The starting design is an antibody Fv set against UPF0235 protein JCM17844_12950 from Alphaproteobacteria. All structures and outcomes here are computed predictions, untested by experiment.

Target: MTASSPCFTAIEIFDRRPDGVRFSVKLTPKAASNMLDRVELDSDGAARLRVCVTVAPEKGKANKALIALLAKEFGLPKSTIHIQSGDTARLKTLHIDGDPDHLIDQLSRAMTRMSLGI

Starting design: VH: EVQLVESGGGLIQPGGSLRLSCAASGFTFENYGMSWVRQAPGKGLEWVSVIYYNGETYYADSVKGRFTISRDNSKNTLYLQMSSLRAEDTAVYYCARLISNILSYWGQGTMVTVSS VL: DIQMTQSPFTLSASVGDRVTITCRASQSIGKRLNWYQQKPGKAPKLLIYAASELVSGVPSRFSGSESGTDFTLTISSLQPEDFATYYCQQIYSLPYTFGQGTKVEIK

Predicted starting complex, target first:
Amino acid sequence: MTASSPCFTAIEIFDRRPDGVRFSVKLTPKAASNMLDRVELDSDGAARLRVCVTVAPEKGKANKALIALLAKEFGLPKSTIHIQSGDTARLKTLHIDGDPDHLIDQLSRAMTRMSLGI
Amino acid sequence: EVQLVESGGGLIQPGGSLRLSCAASGFTFENYGMSWVRQAPGKGLEWVSVIYYNGETYYADSVKGRFTISRDNSKNTLYLQMSSLRAEDTAVYYCARLISNILSYWGQGTMVTVSS
Amino acid sequence: DIQMTQSPFTLSASVGDRVTITCRASQSIGKRLNWYQQKPGKAPKLLIYAASELVSGVPSRFSGSESGTDFTLTISSLQPEDFATYYCQQIYSLPYTFGQGTKVEIK
Repeated sequence: MTASSPCFTAIEIFDRRPDGVRFSVKLTPKAASNMLDRVELDSDGAARLRVCVTVAPEKGKANKALIALLAKEFGLPKSTIHIQSGDTARLKTLHIDGDPDHLIDQLSRAMTRMSLGI
Repeated sequence: EVQLVESGGGLIQPGGSLRLSCAASGFTFENYGMSWVRQAPGKGLEWVSVIYYNGETYYADSVKGRFTISRDNSKNTLYLQMSSLRAEDTAVYYCARLISNILSYWGQGTMVTVSS
Repeated sequence: DIQMTQSPFTLSASVGDRVTITCRASQSIGKRLNWYQQKPGKAPKLLIYAASELVSGVPSRFSGSESGTDFTLTISSLQPEDFATYYCQQIYSLPYTFGQGTKVEIK
């Protein structure tokens, strides 16, 4: 039996890479709270994580807030989280350094605890 | 850009065999389930089969025992081996990528005609 | 197997009309229902997943809702490009069955 919301597998959200995992984010600055909102499908039907931060959309501030929030919620060092593309855009590709299989397990457990569609 | 390109369709006599291919690109193929869906001319969509990332497979009752879904992750290719073909198997066959069992992206389809 | 009963089978509407298509599940499926659009000669395209979630880039005139086992796709103001056949699909349990389709024709 499945829940009433979509149940994504972690590898549908976080793409395994030899040196870590890669995933897509849509960032909403000036939101009411800092939060990981939900997983959604983009126009190509690919999964992405919607993320809200309270800070203004000034270049650099929203990115720092994004990295800090991801580090906190996923239990990762900030230094392992990098923006691969979209520095000045709301749509971003991120990379997390580490062992891909270990990261997938860790991220899956974190998203399940947060009820984010896994 | 995501692409799914089906091939291998054609005209076949009843009782014959045919293998369909679906070439995938633009995403990490091995991470996703894949499905075949068919549509008889002028008719609706019919779910046919699924193969998950872990290799588990499931079939509609109408094709069970006659069709085999498989994948080759090294070639980014999905297959449907069809045997003991019947007239009612005549359809356009679509491959589709699954995310959370949602058919999130579809190929253009390949036509299979089973006729004497 | 879960039966998906879609209605109407065909409808004719004018540009600007509000169009409503319904899909009824033979048992409870939660929100595990998708809507697809198929234009003549083309592959289906995902519009809505989880009963009411719009795929990014789908026009906001499309919406989905549910009440019990009844699911509704609404087009608030029909446009010429919305001429198509619409299918629902349940993904609650295998086999993942489709409704029979609703063809929307422009009057």

Numbering is sequential along each chain. H: and L: mark the binder's heavy and light chains, and target residues have no prefix.

CDR-H3 lies across the hydrophobic F8 and L41 and hydrogen-bonds to the backbone of C7, D44 and G45. CDR-H1 meets the helical residues I11 and E12, along with D15 and R16. The light chain covers S4, P6 and the strand residues R38, L41, D42 and R48.

Round 1. The paired H:I102L and H:S104G replacements sharply reduce predicted affinity. In the starting CDR-H3, H:I102 rests on L41 and H:S104 hydrogen-bonds to the G45 backbone. Glycine removes the hydroxyl and may loosen the loop, but the variant cannot be placed reliably, and the two effects cannot be separated.

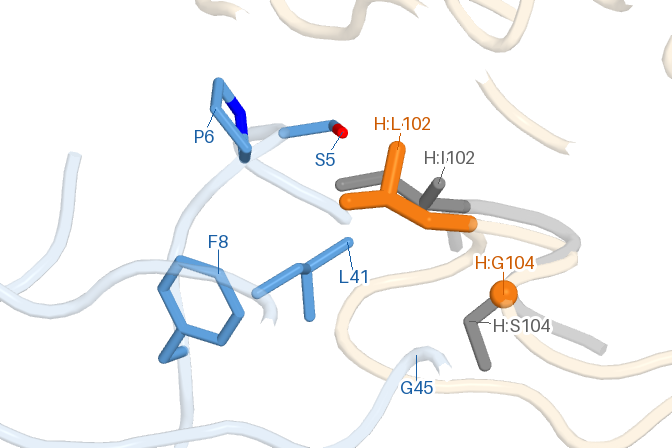
H:I102L and H:S104G near P6, F8, L41 and G45, with old side chains gray, new ones orange and target residues blue. Each close-up shows one of several predicted models, with close polar atoms joined by dashes; the text counts only contacts that most of the models share.

Round 2. Swap in H:N54D and the Fv ends up a much weaker binder in the model. H:N54, in CDR-H2, has no consistent contact with the target, and the variant's position is uncertain. The contacts do not explain why a negative charge here costs so much.

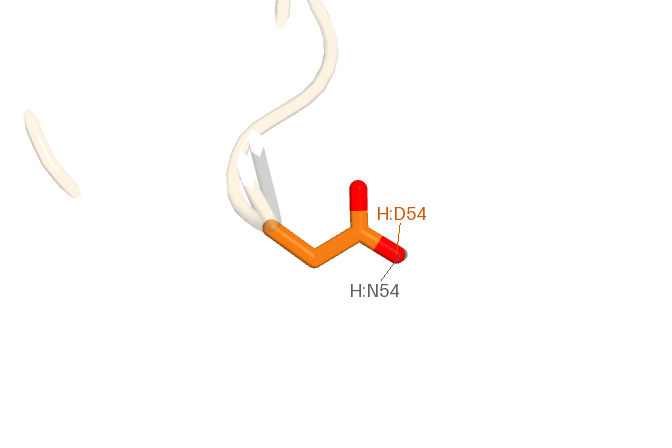
H:N54D laid onto the earlier pose, with no target residue close enough to draw.

Round 3. With L:R32P in place, predicted binding rises. The CDR-L1 arginine only skims A3, S5, P6 and C7, and proline just brushes S4. Elsewhere, H:Y105 gains packing against D44. Proline may help by stiffening the loop and removing a long, little-used side chain. This variant becomes the current lead.

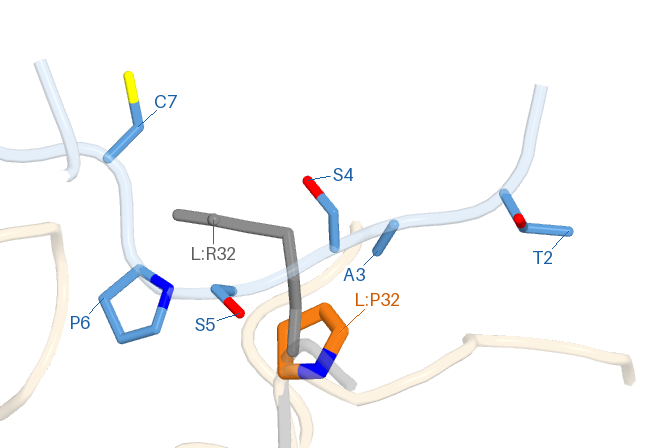
L:R32P beside target residues T2 through C7.

Round 4. What H:T28N does to modelled binding, relative to the current lead, is reduce it. This CDR-H1 position keeps its hydrogen bond to D15, and asparagine adds packing on D15 and a bond to the R16 backbone. The extra contacts leave the decline unexplained, and threonine stays.

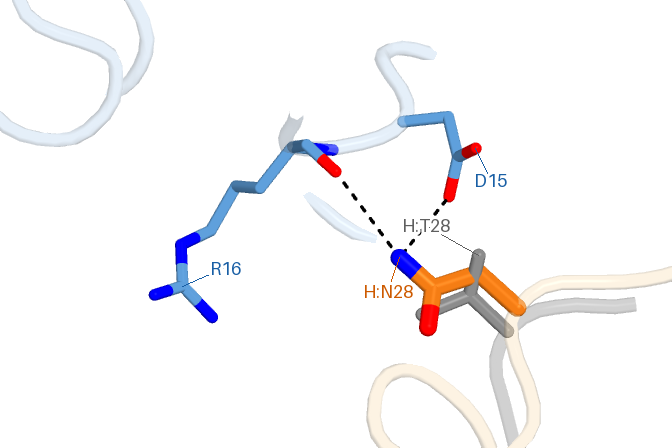
H:T28N with D15 and R16.

Round 5. Introduce H:I102L alone and the result is a predicted decline in binding. Isoleucine sits against P6 and L41 in the current lead, whereas leucine hardly reaches either. L:Y49 also loses its bond to the L41 backbone, although L:V55 picks up L41 and L:Y92 picks up T2. Since the two side chains are isomers, shape probably accounts for the difference.

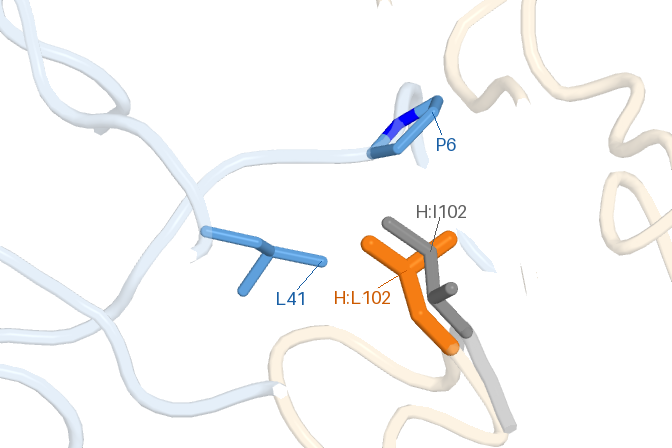
H:I102L with P6 and L41.

Round 6. The L:V55F replacement greatly reduces computed affinity. In CDR-L2, valine grazes L41, D42 and S43, while phenylalanine presses against L41, S43 and G45. A few other contacts form, but H:N31 loses its bond to the I11 backbone, and packing is lost between H:Y32 and E12 and between H:I102 and P6. The ring may wedge the target away from the heavy chain.

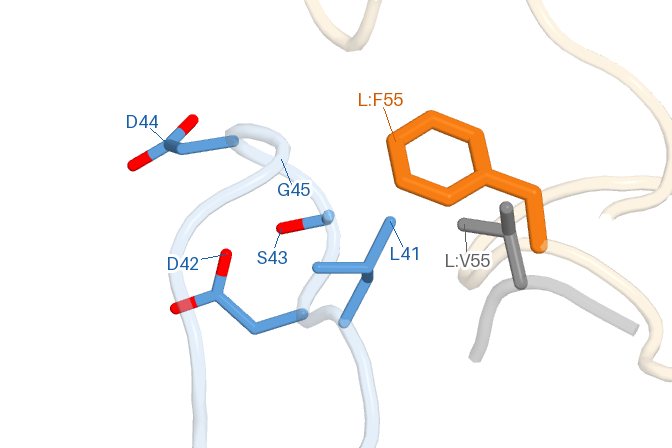
L:V55F beside L41 through G45.

Round 7. Swap in H:L98F and H:I102K and the design is predicted to bind far more weakly, with no dependable pose. H:L98 lies at the fringe of E12, and H:I102 covers P6 and L41. A charged lysine would suit that nonpolar patch poorly, though the bulkier phenylalanine may also disturb CDR-H3.

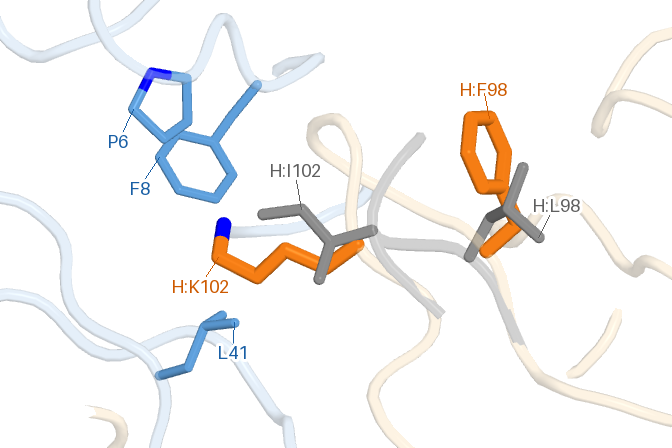
H:L98F and H:I102K laid onto the earlier pose, near P6, F8 and L41.

Round 8. With H:Y53H and L:L94K in place, modelled binding rises. The smaller histidine ring in CDR-H2 leans on I11 as tyrosine does, and neither leucine nor lysine at the CDR-L3 site makes lasting target contact. The contacts do not reveal which replacement helps. Both enter the current lead.

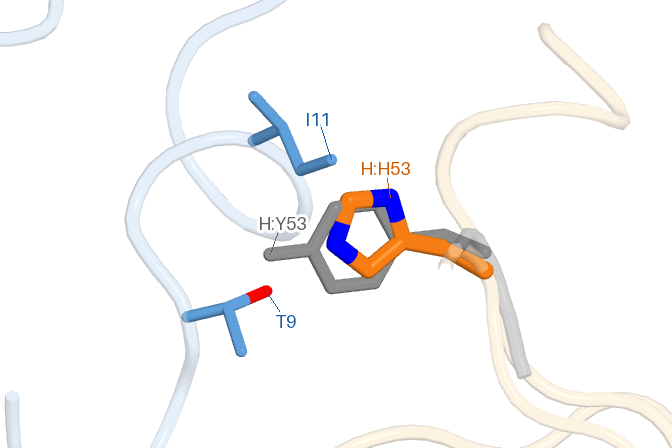
H:Y53H with T9 and I11.

Round 9. The effect of H:L98H with L:S56Q is to reduce predicted binding. Histidine, like leucine, scarcely meets E12. In CDR-L2, glutamine keeps serine's contacts with L41, D42 and R48 and adds hydrogen bonds to K26 and E40. Ordering its longer side chain may carry a cost, or histidine may unsettle CDR-H3, but the contacts show no clear cause.

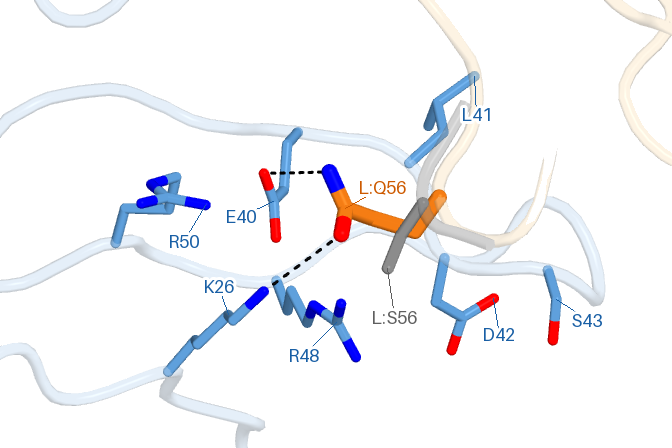
L:S56Q among K26, E40, L41, D42 and R48.

Round 10. Introduce H:N31I and L:E53R and what follows is a steep decline in computed binding. Isoleucine still lies against I11 but cannot make asparagine's hydrogen bonds to D15 and the I11 backbone. Arginine bonds to S5, yet trades the salt bridge with R38 for two neighbouring positive charges. Either change could be costly.

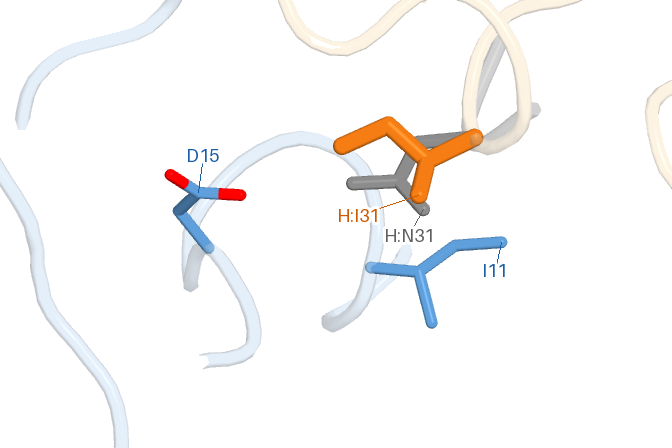
H:N31I with I11 and D15.

Round 11. The single L:E53K replacement strongly reduces predicted affinity. The R38 salt bridge disappears, and lysine only brushes S5 and P6. Despite some new contacts elsewhere, H:R97 and H:Y105 let go of D44, and L:S56 loses its bond to R48. Together with round 10, this suggests that a positive charge is unwelcome opposite R38.

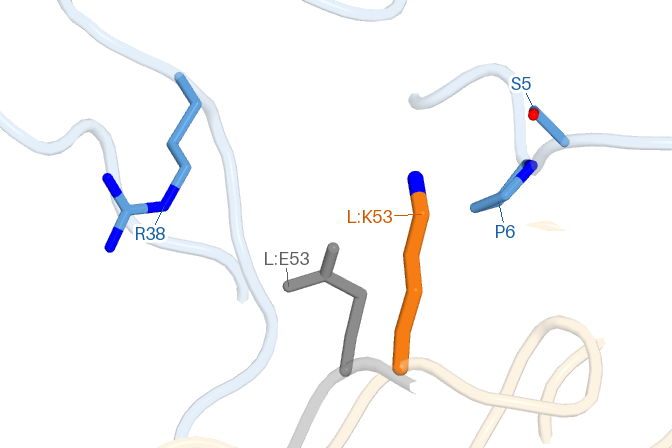
L:E53K with S5, P6 and R38.

Round 12. Swap in H:S100F and the model gives a weaker binder. Serine fits against P6 and F8 and hydrogen-bonds to the C7 backbone. Phenylalanine gives up that bond and reaches I13, V39 and I118, while its backbone still bonds to E12. The pose shifts and H:I99 comes off F8 and E12, so the ring seems to gain its contacts at a neighbour's expense.

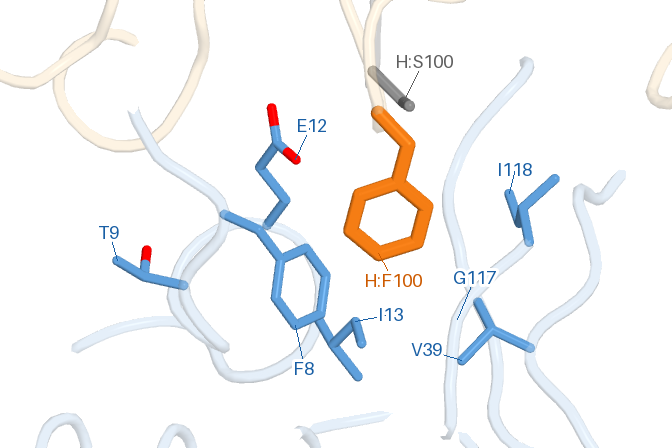
H:S100F among F8, E12, I13, V39 and I118.

Round 13. With H:S100A and L:P32R in place, predicted binding stays about level. Alanine lacks the bond to C7 but nestles against P6, C7 and F8 and keeps the backbone bond to E12. With arginine back, the packing on S4 goes, as does that of H:Y105 on D44. Alanine appears tolerated and might even offset the reversal of round 3, but it is not tested alone. The current lead is unchanged.

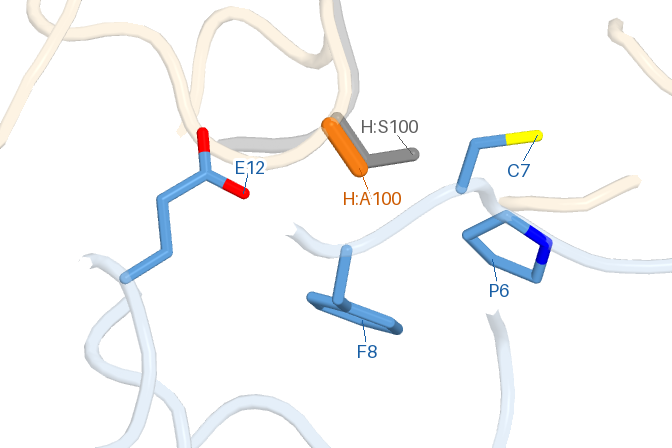
H:S100A with P6, C7, F8 and E12.

Round 14. What H:N31V and H:R97M do to expected binding is reduce it severely, leaving no trustworthy pose. In the current lead, H:N31 bonds to D15 and the I11 backbone, and H:R97 to the backbone of D44 and G45. Neither nonpolar replacement can supply those bonds, which probably explains the loss.

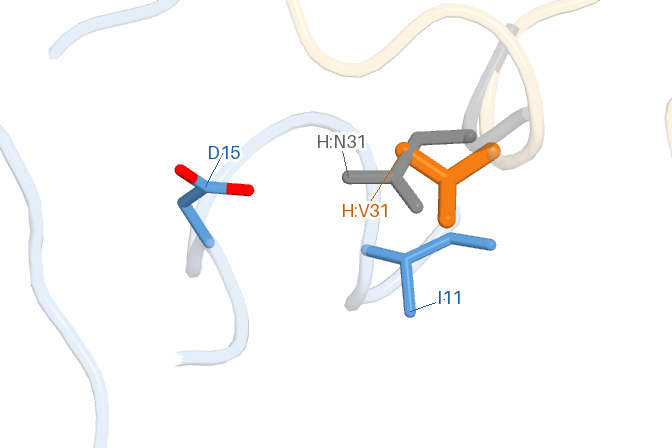
H:N31V laid onto the earlier pose, near I11 and D15.

Round 15. Introduce H:I102W and L:Y49I and the prediction is a large decline in binding, with the Fv's placement unresolved. H:I102 touches L41 only lightly in the current lead, while the framework residue L:Y49 rests on P6 and L41 and bonds to the L41 backbone. Tryptophan may crowd the first site, and isoleucine strips both ring and hydroxyl from the second.

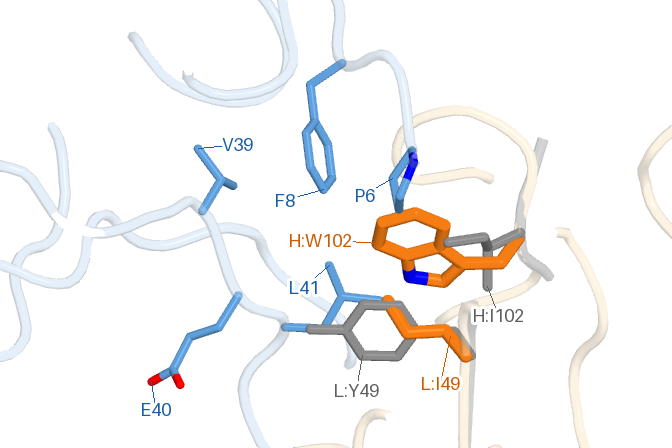
H:I102W and L:Y49I laid onto the earlier pose, near P6, F8, V39, E40 and L41.

Round 16. The H:I99V and L:Y49W replacements enhance predicted affinity. H:I99 spans F8, E12, L41 and A46, and valine retains only F8. Tryptophan gives up tyrosine's P6 contact and hydrogen bond but spreads over F8, V39, E40, L41 and I118. H:V2 also comes against D44. The broad indole may cover the hydrophobic patch better, with valine making room, though neither is tested separately. Both join the current lead.

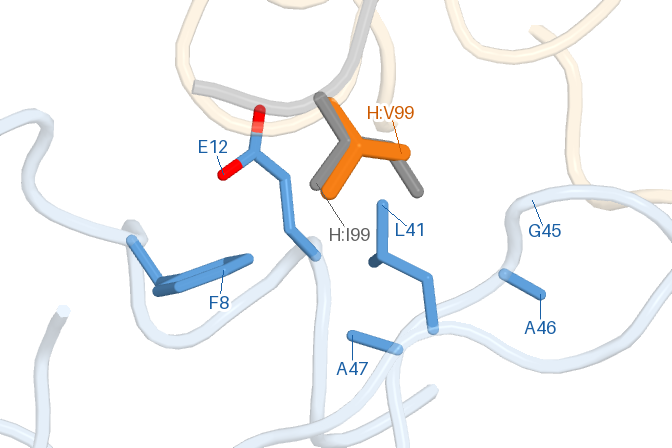
H:I99V with F8, E12, L41 and A46.

Round 17. Swap in H:S104T and L:I29M and the Fv ends up a weaker predicted binder. Threonine preserves serine's packing and hydrogen bond at G45, the CDR-L1 site has no regular target contact either way, and H:V99 gains packing on E12. These contacts do not account for the loss, and neither replacement is kept.

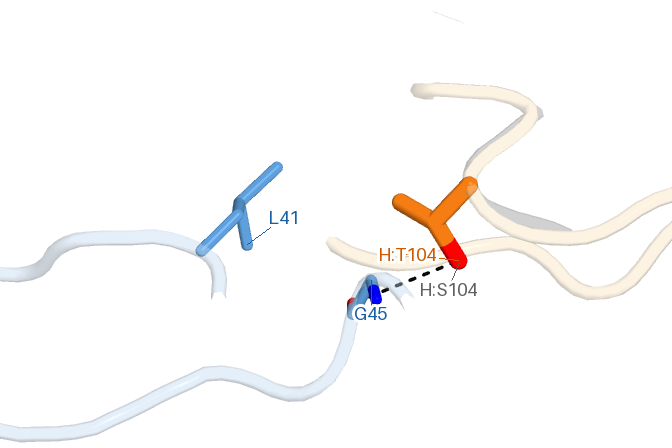
H:S104T with L41 and G45.

The best design is the one from round 16, which is predicted to bind far better than the start and has a confidently modelled interface. It carries H:Y53H, H:I99V, L:R32P, L:Y49W and L:L94K.

Final design: VH: EVQLVESGGGLIQPGGSLRLSCAASGFTFENYGMSWVRQAPGKGLEWVSVIYHNGETYYADSVKGRFTISRDNSKNTLYLQMSSLRAEDTAVYYCARLVSNILSYWGQGTMVTVSS VL: DIQMTQSPFTLSASVGDRVTITCRASQSIGKPLNWYQQKPGKAPKLLIWAASELVSGVPSRFSGSESGTDFTLTISSLQPEDFATYYCQQIYSKPYTFGQGTKVEIK

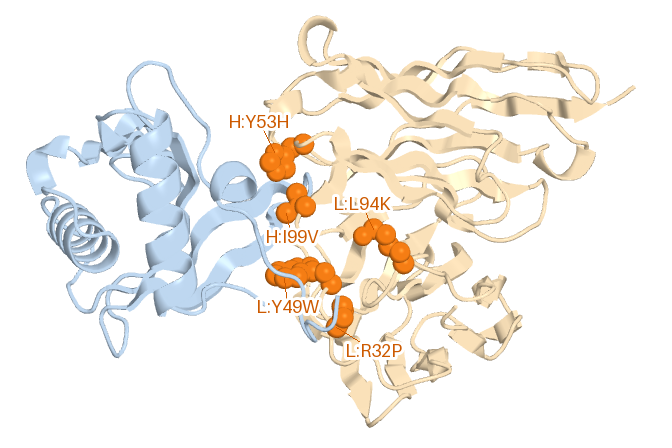
The final complex, with the target pale blue, the binder pale orange and side chains that differ from the start as orange spheres.

The predictions favor a binder that covers the hydrophobic surface of F8, V39, L41 and I118 with a broad aromatic, L:W49, paired with the compact H:V99. Nearby, they favor isoleucine over leucine at H:102 and a small residue at H:100. Proline at L:32 suits the target's N-terminal loop, and a ring at H:53 lies against I11.

Around this core, they favor keeping the polar contacts: H:T28 and H:N31 with D15, H:R97 with the backbone of D44 and G45, H:S104 with G45, and L:S56 with L41 and R48. Much of that evidence comes from paired replacements. Glutamate is preferred to a positive residue at L:53, although its R38 salt bridge is not among the best design's contacts.

The changes to avoid are bulky rings at L:55 or H:100, aspartate at H:54, and nonpolar replacements for the hydrogen-bonding side chains. Extra contacts at one position are a poor guide on this target, so each replacement is best judged by what happens across the whole interface.